# A helical minibinder against Aste57867_3145

A binder at this site has to cover hydrophobic side chains while accommodating the charges around them. The target, the Aste57867_3145 protein of Aphanomyces stellatus, presents a mostly helical surface where valines and methionines lie among lysines, glutamates and a threonine. Burying the nonpolar groups is generally favorable, but polar groups that lose their water need new partners.

Target sequence, possibly a single domain of the protein: MTAREKSKEDVEKPPITRKRWAELNKVLDVQKKMMKLDGMPSSIAYSDLSWTMVEPIFEEYTIPYRPPKKDIDLNEMDGLYSCLLRFTKTFGRIFSGKEAKRLFFIAPILAYVSYLFGGNVQVLVEENVVGEKVHTNGRFEFVLRRGLKRICIVEAKKDDMDQGLAQNLVGCEALADVEQLDVVYGIVTNYTQWIFFKSEKDWIHQHNTTIQLDQDDLPAQESLRNIAEIIYGILSDDNESNNE

Starting binder: MSMEELDRIRAILRKLIKQVIDLIEEVEKEIKDNDDDDDDDKEFLEEIREMLLEAYAMLMAMLDEVNEMRKRQ

The predicted pose of the binder on its target:
């Protein structure tokens, strides 16, 4: 009885589809066939993608935008800065390490912002996203869940930001597919460079910005605040799926 | 080589890649339509499909090179 009553309210939504999925799946399916011929695994993962492969699909949908920003109290920002200072002093310089070290510096930014939601936003680590209508699958370092829905894929990279774009944008399509969301968000970052996506049916909105580092590799507080406030704004954004 | 010429070549390669993908789909449809058929026809179509996949790989490598050249401009 209770399950049927709950599903009655959910049954009114039409299935989410996007026109670019047909072209995307053509590319994914050909790449899967190429891997099979070379004796590689027969499934295609996000990590098998290149920007050259998928750029033609996404380029015509991509437009610049100003993402929402939400103010963060100075005390919370001071806490985040202090955390990153301690990490810099104990893990060493971010540029001298492997990609895993970047995760240590990206994770605090995500955690401090997610904390502001009082438990309603969770950071999922090594989260598997399996597309149904979008023919790819794999794991992401971070996926942000708001309430019961995974809404944001975060791709952390050391050097290959272009591969990060490919993984993140295709991941956003797969996430919209499996969560049945009109809008999903993507973030591609190597800690100093940050690319924000708002992915929706007809457009992919893109914003690029940076964290500035001083001579000791400590982040400039204004640029760190800017990044954190963008993340806070994105996670606070009410998508249009709640139309009355 | 100018950015304009690189962009023109990039557009041509992207168009060719799309056409090859479409041809692969057409050949796969023909293979399916000949499922209960002459083995020689199906084997020929499968050879064509493999050649198209090789052409796709070559065009992708060329597009990768053009994209690298554009980055150096």
């Amino acid at each position: 009885m209770t399950a049927r009553e709950k599903s009655k309210e959910d049954v009114e939504k039409p299935p989410i589809t996007r026109k670019r999925w047909a072209e995307l799946n053509k590319v994914l399916d050909v790449q899967k066939k190429m891997m099979k011929l070379d004796g590689m695994p027969s499934s295609i993962a996000y990590s098998d993608l290149s920007w050259t492969m998928v750029e033609p699909i996404f380029e015509e949908y991509t437009i610049p935008y100003r993402p929402p920003k939400k103010d963060i109290d100075l005390n919370e920002m001071d806490g985040l800065y202090s955390c990153l200072l301690r990490f810099t002093k104990t893990f060493g310089r971010i540029f001298s390490g492997k990609e895993a070290k970047r995760l240590f510096f990206i994770a605090p930014i995500l955690a401090y912002v997610s904390y502001l939601f009082g438990g309603n936003v969770q950071v999922l680590v090594e989260e598997n996203v399996v597309g149904e209508k979008v023919h790819t699958n794999g794991r992401f370092e971070f996926v942000l869940r708001r309430g019961l829905k995974r809404i944001c894929i975060v791709e952390a990279k050391k050097d290959d930001m272009d591969q990060g774009l490919a993984q993140n944008l295709v991941g956003c399509e797969a996430l919209a597919d499996v969560e049945q969301l009109d809008v999903v968000y993507g973030i591609v970052t190597n800690y100093t460079q940050w690319i924000f996506f708002k992915s929706e049916k007809d457009w992919i909105h893109q914003h690029n910005t940076t964290i500035q580092l001083d001579q000791d590799d400590l982040p400039a507080q204004e640029s760190l605040r800017n990044i954190a406030e963008i993340i806070y704004g994105i996670l606070s954004d009410d998508n249009e799926s709640n139309n009355e | 080589m100018s950015m304009e010429e690189l962009d023109r070549i990039r557009a041509i390669l992207r168009k060719l890649i799309k056409q090859v993908i479409d041809l692969i789909e057409e050949v796969e449809k023909e293979i399916k339509d000949n499922d209960d058929d002459d083995d020689d026809d199906k084997e020929f179509l499968e050879e064509i499909r493999e050649m198209l996949l090789e052409a796709y790989a070559m065009l992708m490598a060329m597009l990768d090179e053009v994209n690298e050249m554009r980055k150096r401009q």

The 73-residue binder meets the target with two helices. Helix 1 runs from target E55 and E59 past K26 and V30 to K33, and helix 2 runs back over target M34, M53 and T52 toward D162. All structures and outcomes are computed, without any lab measurement. Each design adds mutations to the best design so far and is compared with it.

## The end of helix 2 and target T52

Upon N67K, the complex is predicted to form less readily. Binder N67 hydrogen-bonds to target T52, whereas the longer lysine forms a salt bridge with target D162. Binder K18 gains a salt bridge to target E23, but binder R10 loses those to target E55 and E59. The new charge pairs apparently do not make up for the lost contacts.

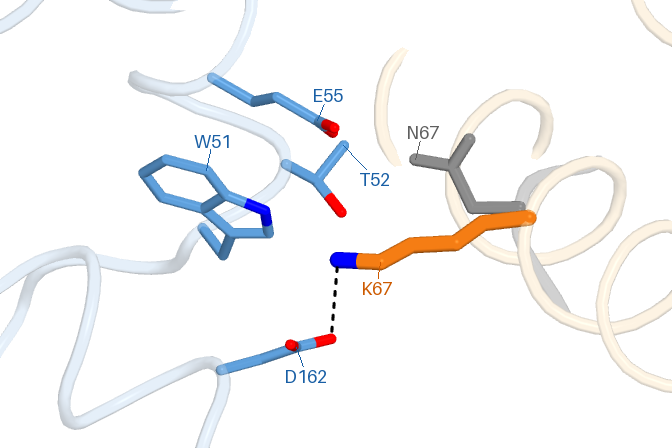
N67K, with the old side chain in gray, the new one in orange, and target W51, T52, E55 and D162 in blue. Only one of the repeated predictions is pictured each time, with dashes for its possible hydrogen bonds; the text counts only contacts that most of the models share.

Predicted binding with N67L and K71N worsens sharply. Leucine rests against target T52 but cannot hydrogen-bond to it, and the short, neutral asparagine gives up binder K71's salt bridge to target D162. Two polar links near the end of helix 2 disappear together, so their separate costs are unknown.

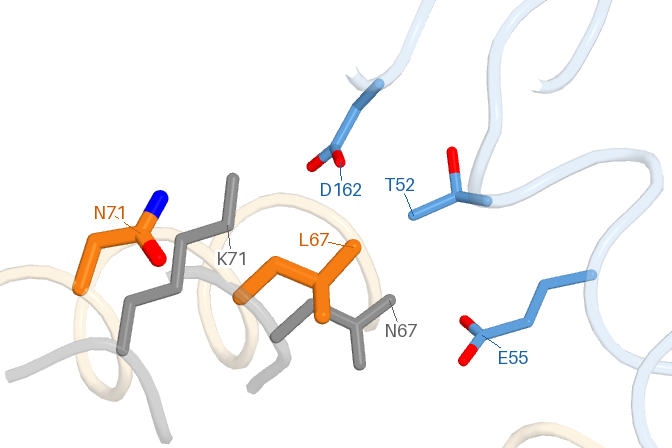
N67L and K71N, with target T52, E55 and D162.

## The central patch and its charged rim

The computed effect of R14Q and Y56P on binding is negative. Glutamine keeps binder R14's contact with target P56 but loses its salt bridges to target E55 and E59. On helix 2, the tyrosine that covers target V30 and M34 becomes a proline touching target M34 and M53. Proline tends to distort helices, which may explain why binder L53, D64 and N67 also lose contacts. Either mutation could be responsible. The starting binder remains the best design so far.

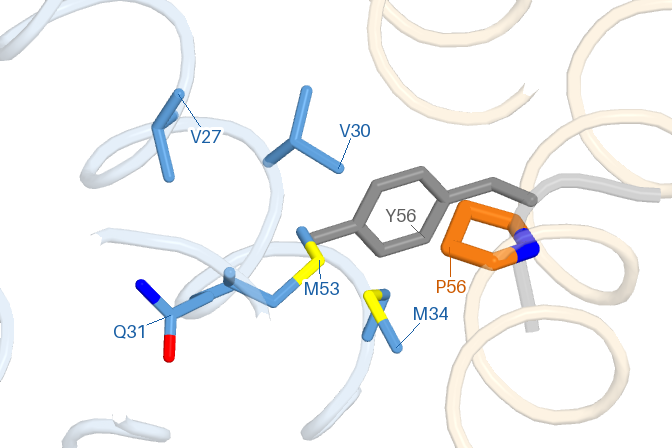
Y56P, with target V27, V30, Q31, M34 and M53.

Relative to the starting sequence, E28D and L63A make a better predicted binder. Aspartate, one carbon shorter than glutamate, still lies against target K33 and forms the salt bridge. Alanine largely gives up the leucine's contact with target T52. Less bulk might let the helices settle more comfortably, but the contacts do not explain the gain or assign it to either mutation. Both are carried forward.

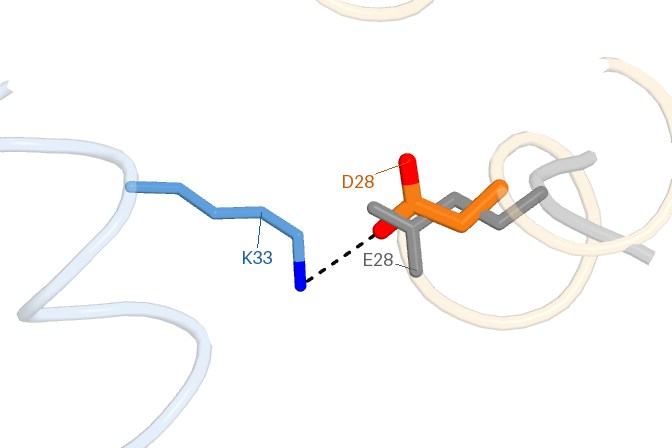
E28D, with target K33.

I21F leaves the modelled hold on the target much looser than that of the best design so far. Binder I21, on helix 1, sits against target K26 and V30. With phenylalanine the binder adopts a different pose, and the ring meets target P64, Y65 and R66. The original space probably suits a compact, branched side chain and cannot take an aromatic ring.

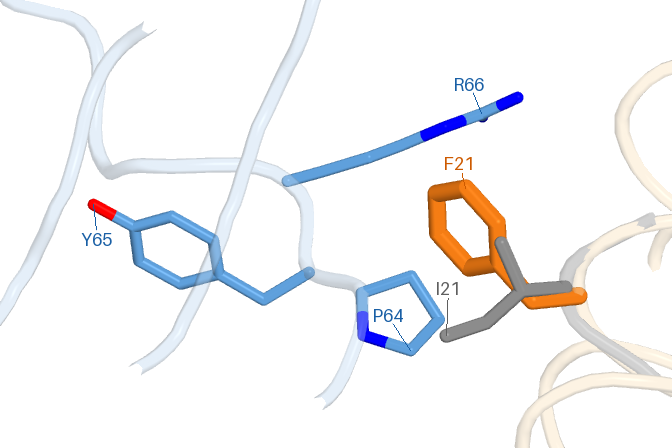
I21F, with the old binder laid onto the new pose and target P64, Y65 and R66 drawn.

## Helix 2 beside target T52 and K36

Upon D64N, the complex is expected to form about as readily. Like the aspartate, asparagine lies against target T52 and hydrogen-bonds to it, which suggests that this contact needs a polar group but no negative charge. A salt bridge also appears between binder E50 and target K36. The mutation is not kept.

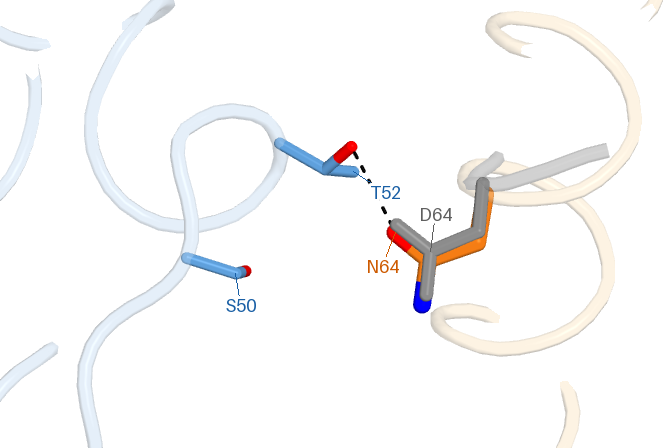
D64N, with target S50 and T52.

Predicted binding with N67T worsens. Threonine is polar but reaches less far than asparagine, and it only grazes target T52. The hydrogen bond is lost, as is the salt bridge from binder R10 to target E59. Lysine, leucine and threonine all miss this hydrogen bond, so the reach and geometry of the asparagine's amide probably matter.

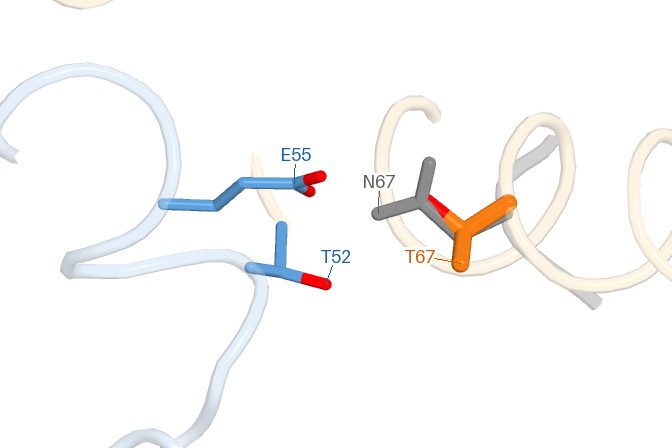
N67T, with target T52 and E55.

The effect of E50A on computed binding is neutral. In the best design so far, binder E50 only brushes target K36, and alanine makes no lasting contact. This peripheral glutamate seems to contribute little, and the mutation is set aside.

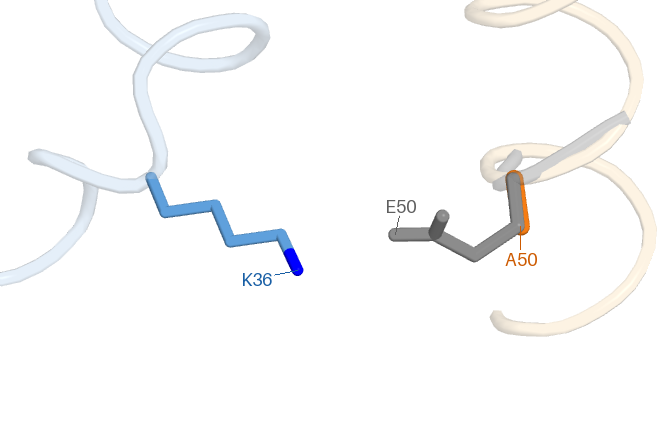
E50A, with target K36.

## Around target V30 and L37

Compared with the best design so far, E25L is predicted to make a better binder. The glutamate on helix 1 lies along target K26 and forms a salt bridge with it. Leucine gives up that bridge, keeps the packing and also reaches target V30. Covering the valine and the lysine's hydrocarbon stem is plausibly worth more than an exposed charge pair. The gain comes even though binder R49 now sits near the like charge of target K33. E25L joins E28D and L63A.

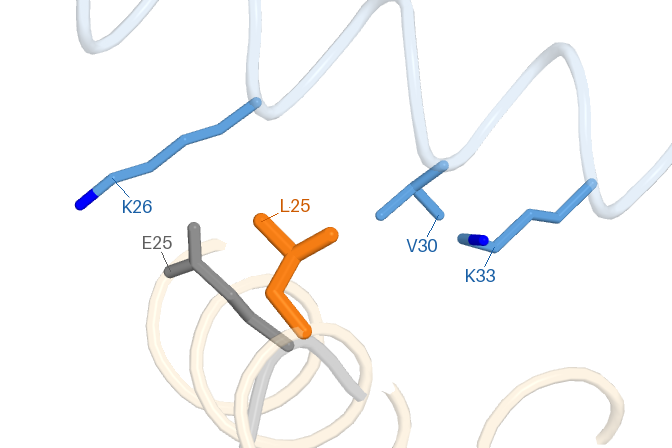
E25L, with target K26, V30 and K33.

D40E leaves the predicted hold on the target about as it is. Neither acid at binder position 40 makes steady contact with the target. The like-charge approach of binder D22 to target E23 disappears without evident benefit, and the mutation is not adopted.

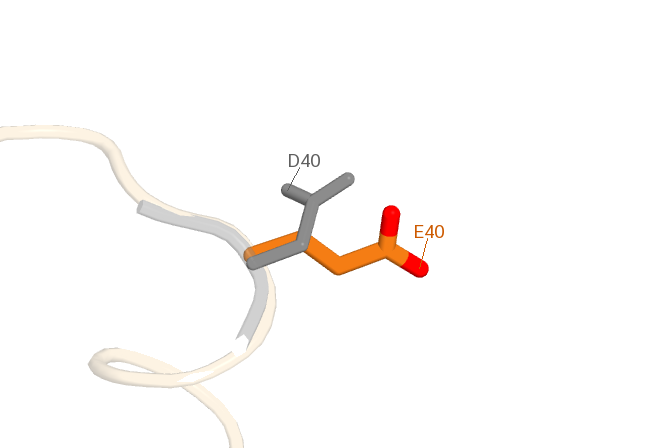
D40E, with no target residue close enough to be drawn.

Upon E50I and M51I, the modelled complex forms about as readily. Binder E50, which pairs with target K36 in the best design so far, becomes an isoleucine resting on target L37. Binder position 51 stays out of contact. Binder L53 also reaches target L37, and binder Y56 gains a hydrogen bond to target Q31. As with alanine at position 50, doing without the glutamate seems to matter little. Neither mutation is kept.

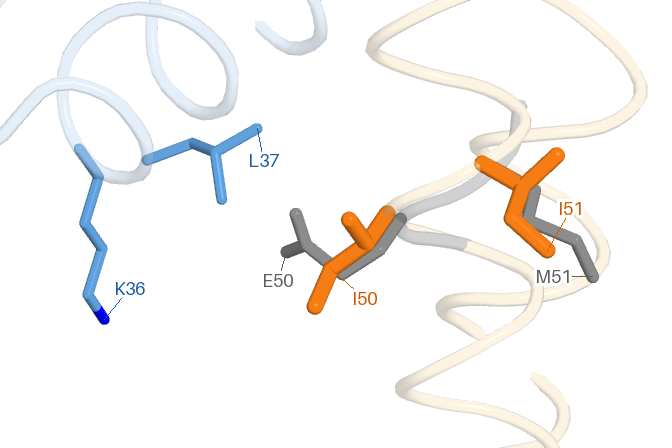
E50I and M51I, with target K36 and L37.

## The main contact faces and the periphery

Binding with R14Q and L25F is predicted to worsen. Glutamine again loses the salt bridges to target E55 and E59. Phenylalanine touches target K26 and V30 as leucine does, though binder D28 no longer packs against target K33. Both designs containing R14Q fare worse, which points to the arginine's charge, but the mutation never appears alone and the larger ring may share the cost.

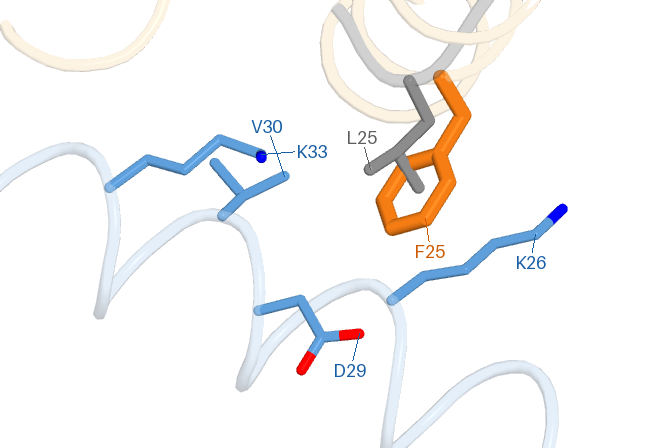
L25F, with target K26, D29, V30 and K33.

The modelled effect of K18Y and L53G on binding is strongly negative. Binder K18 hardly reaches target E23, whereas tyrosine packs against target E23, V27, P56 and I57 and hydrogen-bonds to the backbone of target M53. On helix 2, glycine removes nearly all of binder L53's contact with target M34, and binder D64 stops packing on target T52. Glycine may uncover the hydrophobic patch and weaken the helix, or the tyrosine may crowd the interface despite its many contacts.

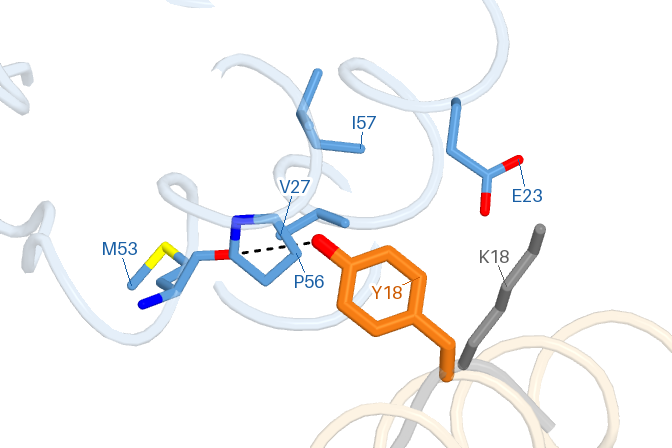
K18Y, with target E23, V27, M53, P56 and I57.

Relative to the best design so far, E54R and D64E give a roughly equivalent binder in the prediction. Binder E54 has no steady partner, while arginine lies against target L37, as binder E50 and L53 now do. Glutamate at binder position 64 keeps the hydrogen bond to target T52 and adds one to target S50. As with D64N, preserving the bond to the threonine appears sufficient. The pair is not carried forward.

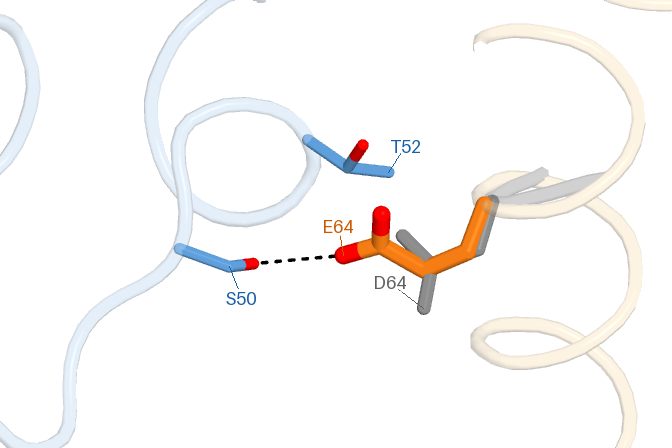
D64E, with target S50 and T52.

R10F leaves the expected hold on the target far looser. Binder R10, early in helix 1, forms a salt bridge with target E55. Phenylalanine instead leans on target T52, and binder R14 also loses its bridge to target E55. That acid is thus deprived of both arginines, a likely cause of the drop, and new contacts with target E23, Q31 and L37 do not compensate.

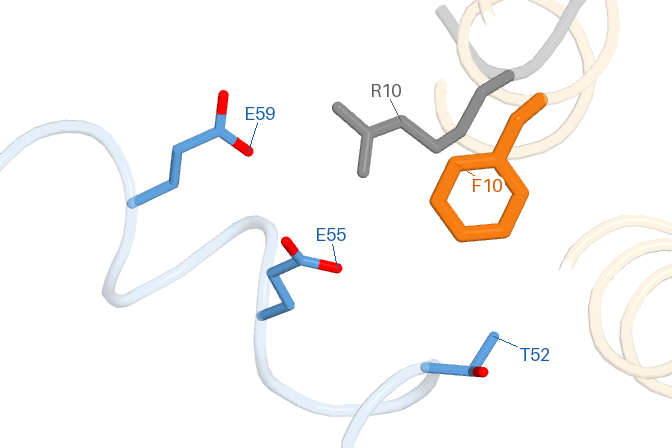
R10F, with target T52, E55 and E59.

Upon R8E and E54R, the complex is predicted to form about as readily. Binder position 8 makes no stable target contact with either charge, and the arginine at binder position 54 only skims target L37. Both charge reversals are probably tolerated because they lie outside the main interface. Neither is retained.

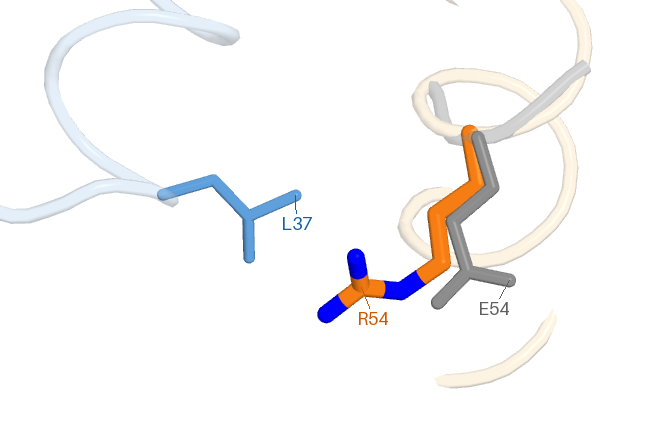
E54R, with target L37.

Computed binding with E65D holds. Binder position 65 is on helix 2, but neither glutamate nor aspartate engages the target there, so shortening the acid changes no direct contact. The mutation is not kept.

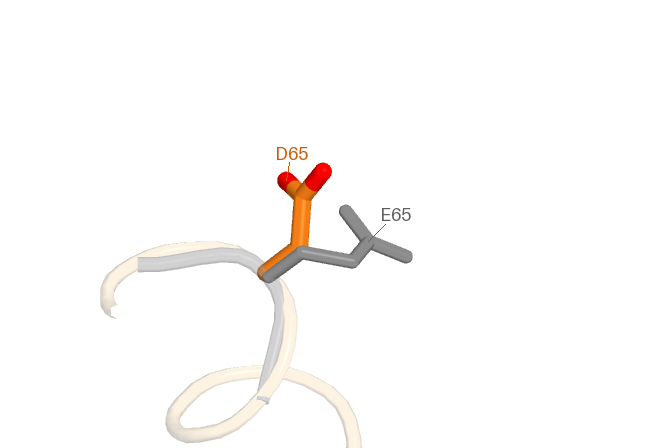
E65D, with no target residue close enough to be drawn.

## The interface as a whole

The best design overall carries E25L, E28D and L63A. It is predicted to bind better than the starting binder, and its interface is modelled with confidence.

Final binder: MSMEELDRIRAILRKLIKQVIDLILEVDKEIKDNDDDDDDDKEFLEEIREMLLEAYAMLMAMADEVNEMRKRQ

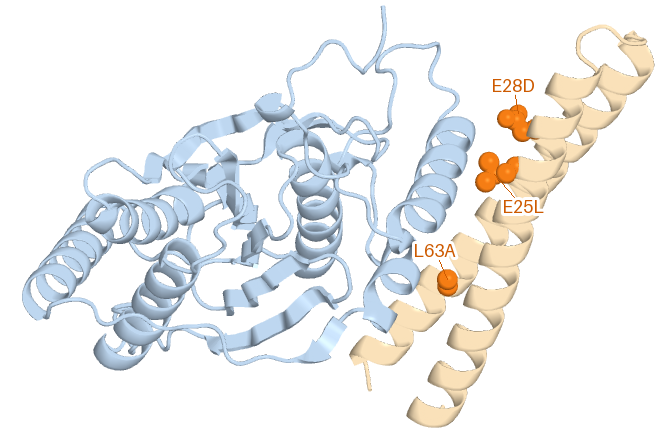
The final complex, with the target in pale blue, the binder in pale orange, and side chains that differ from the start as orange spheres.

The predictions favor a nonpolar center over target V27, V30, M34 and M53, supplied by binder I21, I24, L25, L53, Y56 and M60. Leucine does better than glutamate at binder position 25, and isoleucine much better than phenylalanine at 21. Proline at 56 and glycine at 53 are best avoided, although each appears only alongside another mutation.

Around that center, the predictions favor specific polar partners. Target E55 and E59 call for positive charge, provided by binder R10 and R14, with the clearest evidence for R10. Target T52 is best served by asparagine at binder position 67 and a hydrogen-bonding side chain at 64, where aspartate, asparagine and glutamate all fit. Binder D22, D28 and K71 pair with target K26, K33 and D162, though their individual worth is not isolated. The short acid at 28 is favored in combination with alanine at 63.

Binder positions 8, 40, 50, 51, 54 and 65 tolerate the mutations tried, and extra contacts with target L37 or Q31 bring no evident gain. The predictions favor extending nonpolar cover over target V30 while leaving intact the salt bridges to target E55 and the hydrogen bonds to target T52.